# Mutating an antibody Fv against a bacterial UPF0033 domain-containing protein

Target, the UPF0033 domain-containing protein: MGLAGCKIDSVVDITGKICPYTVMEVRDALKGIETGQVLEVITDYKPAATESIPNFCQKKKYPVEVIENSDATFRLLIKKEE

Starting Fv, with heavy (HC) and light (LC) chains each numbered sequentially: VH: EVQLVESGGGLVQPGGSLRLSCAASGFTLSDYFISWVRQAPGKGLEWVASIYSSRGVIDYADSVKGRFTISADTSKNTAYLQMNSLRAEDTAVYYCARGSNANAALKLWGQGTLVTVSS VL: DIQMTQSPSSLSASVGDRVTITCRASQDIDDFLAWYQQKPGKAPKLLIYSADDLQSGVPSRFSGSGSGTDFTLTISSLQPEDFATYYCQQLKNPPRTFGQGTKVEIK

The predicted pose of the binder on its target:
């Protein structure tokens, strides 16, 4: 299921952050939304976008979609699940 | 082949100074956390300092704050630990290590360089 | 600062034994914990990251578990090459403190 077409319920911009602080901010942002809601994460740090945040989502069984922009920044769309 | 090589250890009197070098090869040092971890003879590991130079992130252990300075020279692909006002309890093998970009765990370690602070 | 307390400080075990080492953080560190193995005269070697993820090239007899404040490293069947000192490290907040170590010796 593609998340790009879903309503975005919250946005966290972690541009400039590096791991592990990237995942910490994502964890905190997800505490602030309800099950079924979608968080958008904005980052310029490729290891967070391609490895650490997706790995966190996989462990939580949260669907995640990673979108790389032309300027080498990333959007991640994360659906919070039970 | 990726590696880290420490140098600059030696014998120094209390109150003295030394500069340790951590030369990186096979990767761009400024794109990673570089940490100094020390181990006193017969003792455990102690994290000392870390730098992520491309993002300007630097942290120190309380035991070395104000006395040690971590830095990096990207043109030489080398990190440094400037150690001033050395004390006997600073005697240790000093390792440099590269953290994982994704989780900061220390995957790549140098061989260590011995610093002895003794009168 | 976050303090990391390991138990036991040392243990003796036989080849083939199941070995369990614990690490307790003084405050919640989520899963930002790594385990290292160190043999005498050598640099430490990363075994486990993110509390339970096995580093590439590390034998599957090593496993990690836990989150929050209580963490465990398990060696399911101790091998002769596993005699070493083991350290945990928290990676949530600087200073990124190590536990004091657990020495595993052959019986």
């Amino acid at each position: 299921m593609g998340l790009a077409g879903c309503k975005i319920d919250s946005v966290v911009d972690i541009t400039g952050k590096i791991c592990p602080y990237t995942v910490m901010e994502v964890r905190d942002a997800l505490k602030g939304i309800e099950t079924g809601q979608v968080l958008e994460v904005i980052t310029d740090y490729k290891p967070a976008a391609t490895e650490s945040i997706p790995n966190f989502c996989q462990k939580k069984k949260y669907p995640v979609e990673v979108i790389e922009n032309s300027d080498a920044t990333f959007r991640l769309l994360i659906k919070k699940e039970e | 082949e990726v590696q880290l090589v420490e140098s600059g250890g030696g014998l120094v009197q209390p109150g003295g100074s030394l500069r340790l070098s951590c030369a990186a090869s096979g990767f761009t040092l400024s794109d990673y956390f570089i940490s100094w971890v020390r181990q006193a003879p017969g003792k455990g590991l102690e994290w000392v300092a870390s730098i992520y130079s491309s993002r300007g992130v630097i942290d120190y252990a309380d035991s070395v704050k104000g006395r040690f300075t971590i830095s990096a020279d990207t043109s030489k692909n080398t990190a440094y630990l400037q150690m001033n006002s050395l004390r006997a309890e600073d005697t240790a093998v000093y390792y440099c290590a590269r953290g994982s970009n994704a989780n900061a765990a220390l995957k790549l370690w140098g061989q260590g360089t011995l610093v002895t602070v003794s009168s | 600062d976050i303090q990391m307390t390991q138990s036991p400080s040392s243990l003796s075990a036989s080849v083939g034994d199941r070995v369990t080492i614990t690490c307790r953080a003084s405050q919640d560190i989520d899963d930002f914990l790594a385990w290292y193995q160190q043999k005498p005269g050598k640099a430490p070697k990363l075994l486990i990251y993110s509390a339970d993820d096995l580093q590439s090239g590390v034998p599957s007899r090593f496993s990690g578990s836990g989150s929050g404040t209580d963490f465990t490293l398990t060696i399911s069947s101790l091998q002769p090459e596993d005699f070493a000192t083991y350290y945990c490290q928290q990676l949530k907040n600087p200073p990124r403190t190590f536990g004091q170590g657990t020495k595993v010796e052959i019986k």

All structures and changes in binding here come from computation, not measurement.

## LC Phe32→Tyr and LC Arg96→Val

Problem. The starting Fv is our reference. Do these CDR-L1 and CDR-L3 mutations make it a weaker predicted binder?

Solution. Yes, weaker. LC Tyr32 hydrogen-bonds to target Asp28 and the Met24 backbone but leaves Pro20 and Val23. Valine cannot replace the hydrogen bond from LC Arg96 to target Tyr21, and the pose shifts. Either mutation could be responsible.

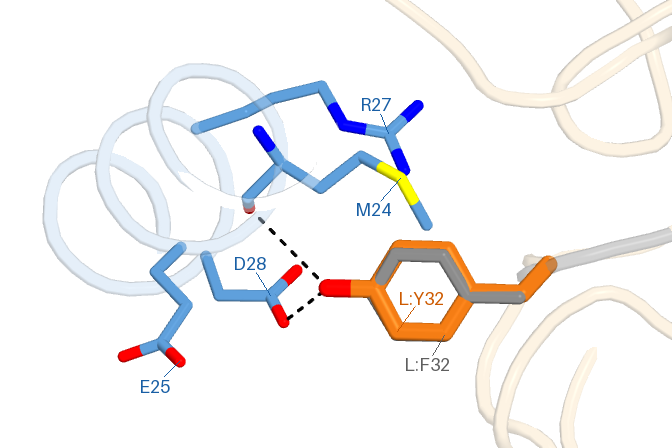
LC Phe32→Tyr (old side chain gray, new orange) by target Met24, Arg27 and Asp28 (blue), with the old binder laid onto the new pose. Each close-up shows one of several predicted models, with close polar atoms joined by dashes; a bond that most other predictions lack is treated as absent in the text.

## HC Asn101→Ile and LC Asp52→Tyr

Problem. Predicted gain, loss or no change from these CDR-H3 and CDR-L2 mutations?

Solution. A large loss. In the reference, HC Asn101 hydrogen-bonds to target Tyr45, and LC Asp52 pairs with target Lys59. The mutant gives up both amide and charge, but cannot be placed reliably enough to read its contacts.

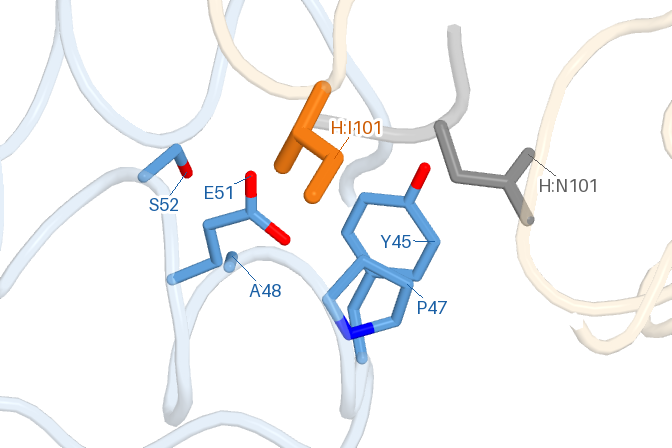
HC Asn101→Ile with target Tyr45, Pro47 and Glu51.

## LC Phe32→Trp and LC Arg96→Gln

Problem. Is predicted binding lost with tryptophan and glutamine here?

Solution. Yes, it declines. The larger ring still covers target Pro20, Val23 and Met24 but loses Arg27, while LC Gln96 makes no lasting contact with target Tyr21. Glutamine can donate hydrogen bonds, so it may simply lack arginine's reach.

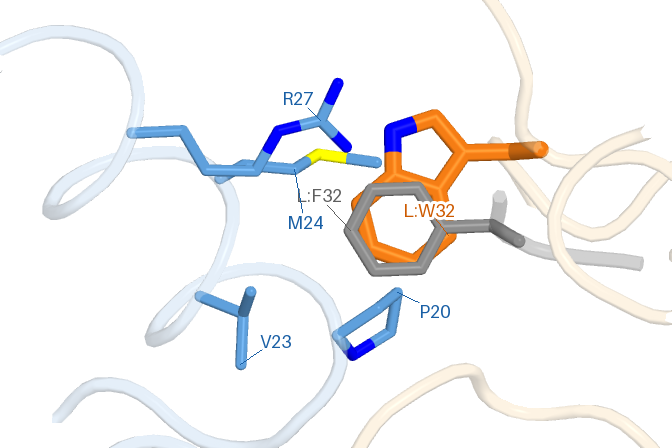
LC Phe32→Trp with target Pro20, Val23, Met24 and Arg27.

## HC Asn101→Val and LC Asp31→Ala

Problem. In your opinion, does this pair push predicted affinity up or down?

Solution. Far down. No trustworthy pose emerges, so the explanation is an inference: valine lacks the amide that bonded to target Tyr45, and alanine cannot keep CDR-L1's salt bridge to target Arg27.

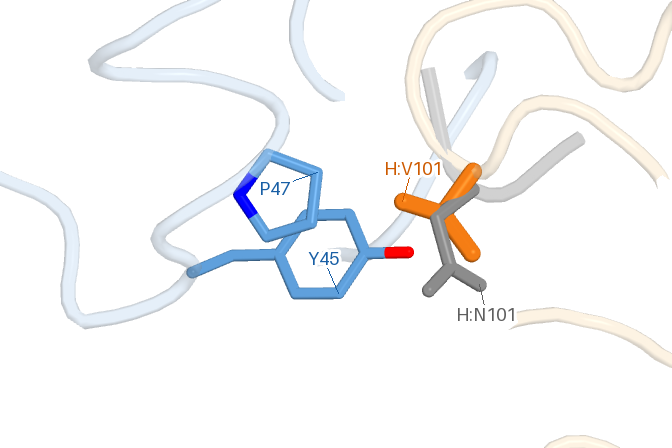
HC Asn101→Val with target Tyr45 and Pro47.

## HC Arg55→Thr and LC Lys92→Arg

Problem. Do these CDR-H2 and CDR-L3 mutations weaken modelled binding?

Solution. Yes, they do. HC Arg55 lay against target Ile18, paired with Asp44 and bonded to the Gly16 backbone; the short threonine only grazes Gly16. LC Arg92 rests on target Met24 as lysine did, making the HC mutation the likelier cause, although LC Asp30 also leaves target Arg27.

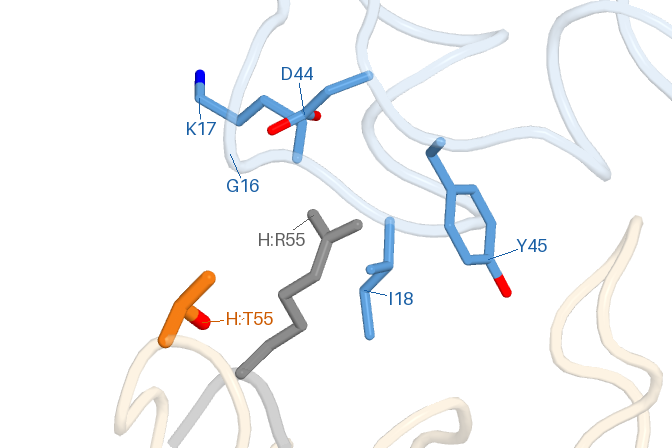
HC Arg55→Thr with target Gly16, Ile18 and Asp44.

## HC Tyr52→Val with LC Asp53→Leu, Leu91→Ile and Pro94→Leu

Problem. Gain, loss or no change in computed binding from these four?

Solution. Loss. HC Val52 keeps target Ile18 but has no hydroxyl to bond with Tyr45. LC Leu53 leans on target Lys59, giving up a salt bridge there and a hydrogen bond to Asn55. LC positions 91 and 94 had only glancing contacts, so the missing polar bonds probably matter more.

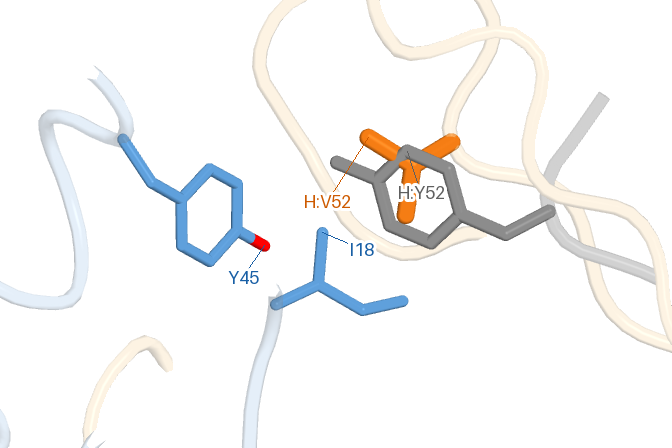
HC Tyr52→Val with target Ile18 and Tyr45.

## LC Asp52→Leu and LC Pro94→Arg

Problem. Is binding expected to be lost with this pair?

Solution. Yes, it falls sharply, and the mutant's pose is uncertain. Leucine removes a charge partner of target Lys59. LC Pro94 only brushed target Tyr21, but replacing its rigid ring with arginine could unsettle CDR-L3.

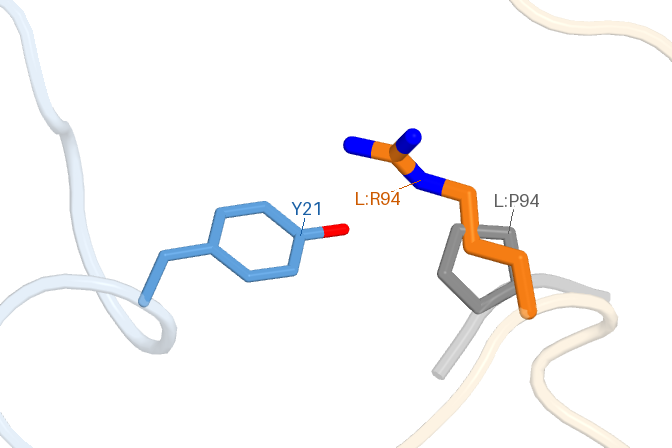
LC Pro94→Arg near target Tyr21, with the mutant laid onto the earlier design's pose.

## LC Asp31→Glu and LC Lys92→Arg

Problem. Would you say these charge-preserving mutations move predicted affinity up or down?

Solution. Up. LC Glu31 keeps the salt bridge to target Arg27 and LC Arg92 stays on target Met24, while HC Arg55 loses its bond to target Gly16. Longer side chains may reach their partners more comfortably, but the contacts do not explain the gain. This mutant becomes the reference.

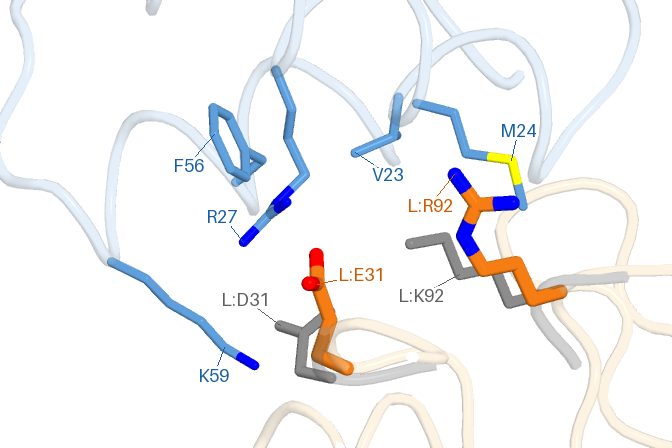
LC Asp31→Glu and LC Lys92→Arg with target Met24 and Arg27.

## HC Phe33→Trp and LC Asp53→Leu

Problem. Do these CDR-H1 and CDR-L2 mutations make a weaker predicted binder?

Solution. No, predicted binding is about the same. HC Trp33 keeps target Ile18, adds Tyr21 and hydrogen-bonds to the Cys19 backbone. LC Leu53 trades its salt bridge with target Lys59 for packing. The effects may cancel, and neither mutation is kept.

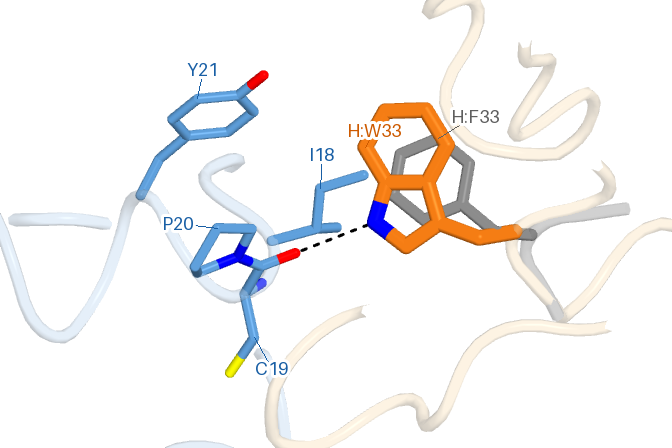
HC Phe33→Trp with target Ile18, Cys19 and Tyr21.

## HC Asn101→Trp and LC Phe32→Gln

Problem. Modelled gain, loss or no change from adding one aromatic side chain and removing another?

Solution. A heavy loss. HC Trp101 lies on target Lys46 and Pro47 without asparagine's hydrogen bonds to Tyr45. LC Gln32 retains target Pro20 but loses Val23 and Met24, a nonpolar patch that presumably suits a phenyl ring better than an amide.

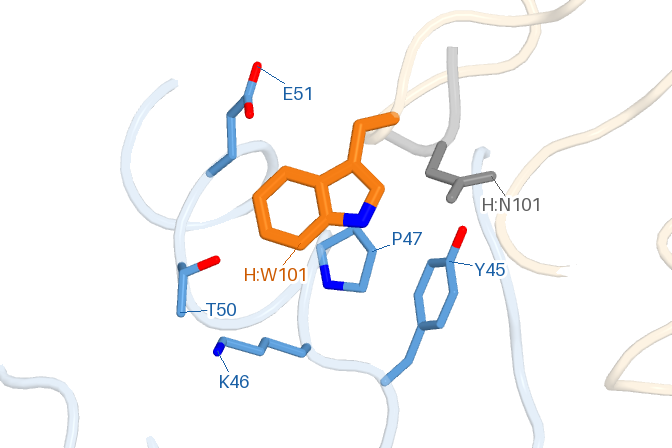
HC Asn101→Trp with target Tyr45, Lys46 and Pro47.

## HC Ala102→Leu and LC Arg96→Met

Problem. Is predicted binding lost with these hydrophobic residues in CDR-H3 and CDR-L3?

Solution. Yes, it drops. HC Leu102 extends beyond target Glu51 to Pro47 and Ser52, but neighbouring HC Asn101 loses a hydrogen bond to target Tyr45, and LC Met96 merely skims target Tyr21. The added packing apparently cannot repay the lost hydrogen bonds.

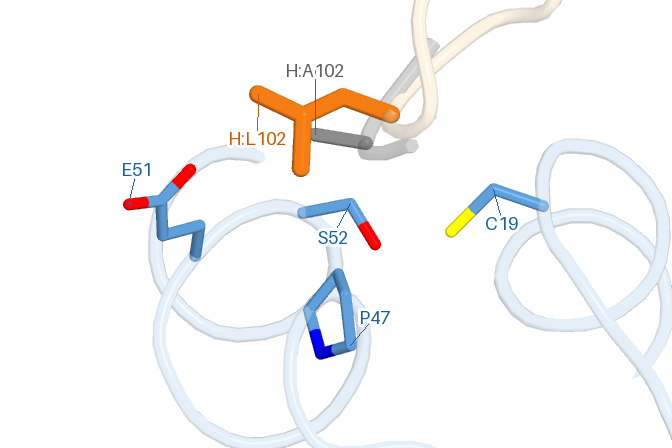
HC Ala102→Leu with target Pro47, Glu51 and Ser52.

## HC Arg55→Tyr, Ala104→Ile and Lys107→Asp with LC Asn93→Asp

Problem. What is your view: do these four send computed affinity up or down?

Solution. Up. HC Tyr55 forfeits the salt bridge to target Asp44 but lies against both Ile18 and Tyr45. In CDR-H3, Ile104 settles onto target Pro20, which alanine hardly reached, though HC Asn101 loses a hydrogen bond to target Tyr45. Neither new aspartate holds a target contact. Better nonpolar packing is a plausible cause, but no mutation is tested alone. All four enter the reference.

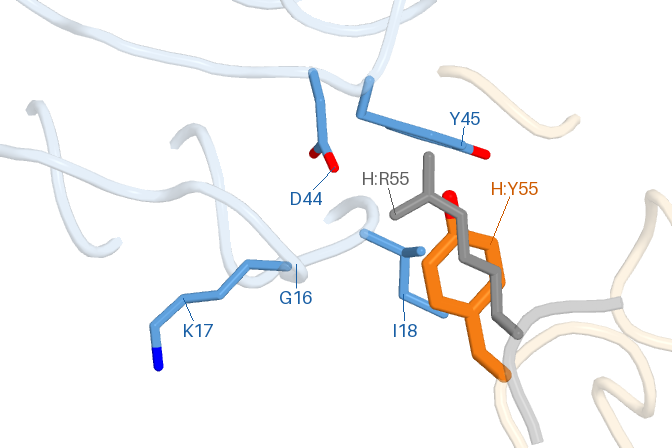
HC Arg55→Tyr with target Ile18, Asp44 and Tyr45.

## HC Phe33→Leu and HC Gly99→Ala

Problem. Do these CDR-H1 and CDR-H3 mutations weaken predicted binding?

Solution. No, they strengthen it. HC Leu33 lets go of target Ile18, and HC Ala99, like glycine, has no steady contact. HC Ile104 gains target Cys19, while backbone hydrogen bonds from HC Asn101 to target Tyr45 and LC Ser50 to target Lys59 disappear. The contacts leave the gain unexplained; alanine may stiffen CDR-H3. Both mutations join the reference.

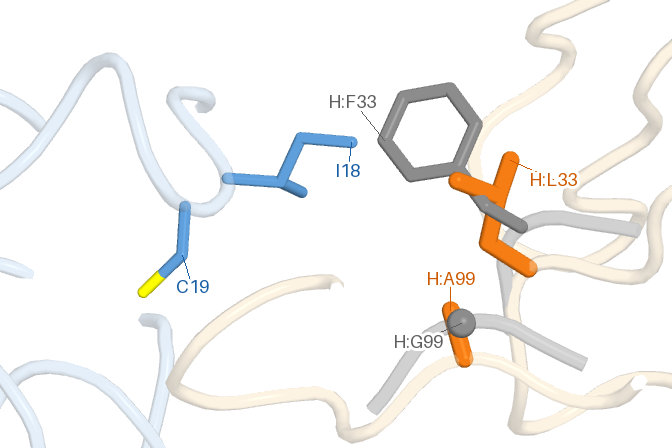
HC Phe33→Leu and HC Gly99→Ala with target Ile18 and Cys19.

## HC Tyr52→Ser and Asn101→Arg with LC Asp53→Pro and Pro94→Leu

Problem. Gain, loss or no change in expected binding from this set?

Solution. A large loss. HC Ser52 abandons target Ile18 and Tyr45, LC Pro53 loses the salt bridge to target Lys59, and LC Leu94 misses target Tyr21. HC Arg101 keeps target Pro47 and bonds to Tyr45 through its own backbone, apparently too little compensation.

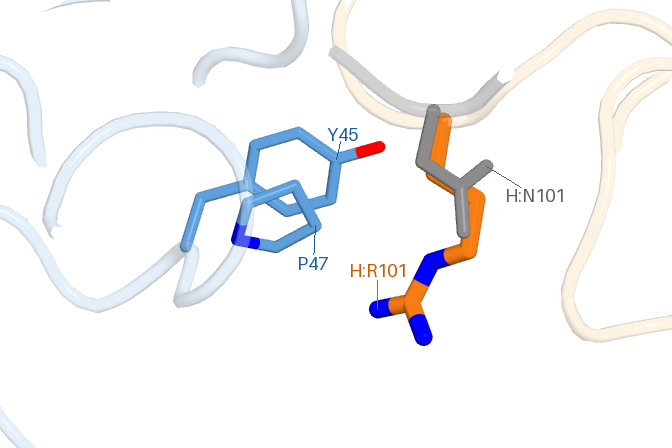
HC Asn101→Arg with target Tyr45 and Pro47.

## HC Tyr55→Glu, Asn101→Lys and Ile104→Tyr with LC Phe32→Leu

Problem. Is modelled binding lost with these four mutations?

Solution. Yes, it declines steeply. The original residues covered target Ile18, Cys19, Pro20, Val23, Met24, Tyr45 and Pro47. New charges and altered shapes probably fit this largely nonpolar surface poorly, but there is no dependable pose to confirm that.

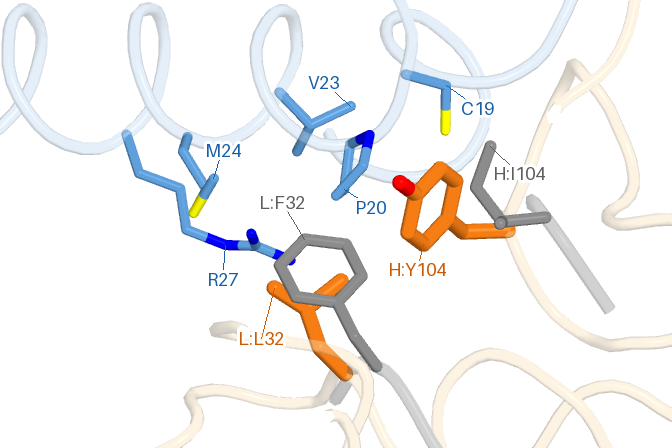
LC Phe32→Leu and HC Ile104→Tyr with target Cys19, Pro20, Val23 and Met24.

## HC Asn101→Asp and LC Arg96→His

Problem. Which way do you think this pair pushes predicted affinity?

Solution. Down, by a lot. HC Asp101 adds contacts with target Cys19, Tyr45 and Ser52, but the pose shifts: LC His96 lacks the bond to target Tyr21, LC Phe32 leaves target Pro20, and HC Ala102 leaves target Glu51. Local gains seem to come at the wider interface's expense.

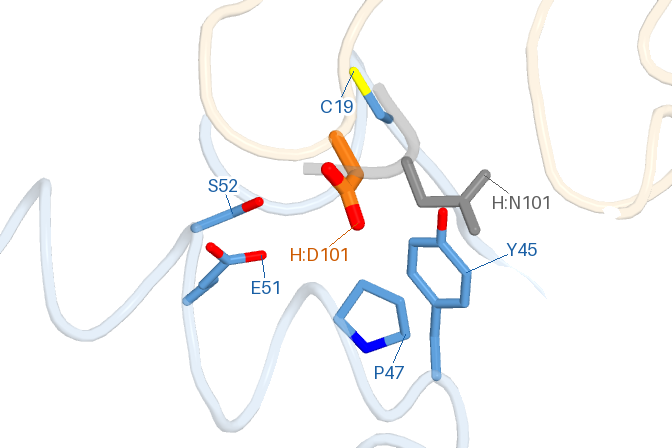
HC Asn101→Asp with target Cys19, Tyr45, Pro47 and Ser52.

## The resulting design and what the target wants

The best design carries HC Phe33→Leu, Arg55→Tyr, Gly99→Ala, Ala104→Ile and Lys107→Asp, plus LC Asp31→Glu, Lys92→Arg and Asn93→Asp. It is predicted to bind far better than the starting Fv, with a confidently modelled interface.

Its sequence: VH: EVQLVESGGGLVQPGGSLRLSCAASGFTLSDYLISWVRQAPGKGLEWVASIYSSYGVIDYADSVKGRFTISADTSKNTAYLQMNSLRAEDTAVYYCARASNANIALDLWGQGTLVTVSS VL: DIQMTQSPSSLSASVGDRVTITCRASQDIDEFLAWYQQKPGKAPKLLIYSADDLQSGVPSRFSGSGSGTDFTLTISSLQPEDFATYYCQQLRDPPRTFGQGTKVEIK

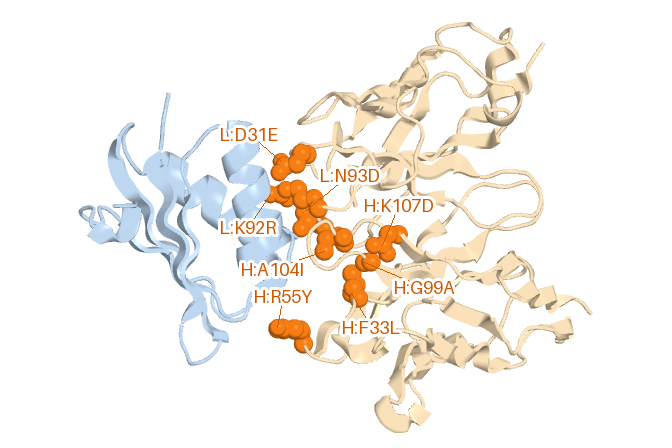
The final complex, target pale blue and binder pale orange, with side chains that differ from the start as orange spheres.

The predictions favor aromatic and aliphatic side chains over the target's nonpolar surface: HC Tyr52 and Tyr55 on target loop residues Ile18 and Tyr45, HC Ile104 on target Cys19 and Pro20, and LC Phe32 on the target helix bearing Pro20, Val23 and Met24. They also favor matched polar partners, with LC Glu31 facing target Arg27, LC Asp52 and Asp53 facing target Lys59, and the long donor LC Arg96 reaching target Tyr21.

They argue against replacing HC Tyr52 or LC Phe32, Asp52 or Arg96, and especially the compact, neutral HC Asn101 beside target Pro47, whose every replacement accompanied a large predicted loss. Because mutations always came in groups, these preferences are inferences. Extra contacts alone are a poor guide, so avoid adding bulk at the cost of the Tyr21 hydrogen bond or the packing on the target's helix.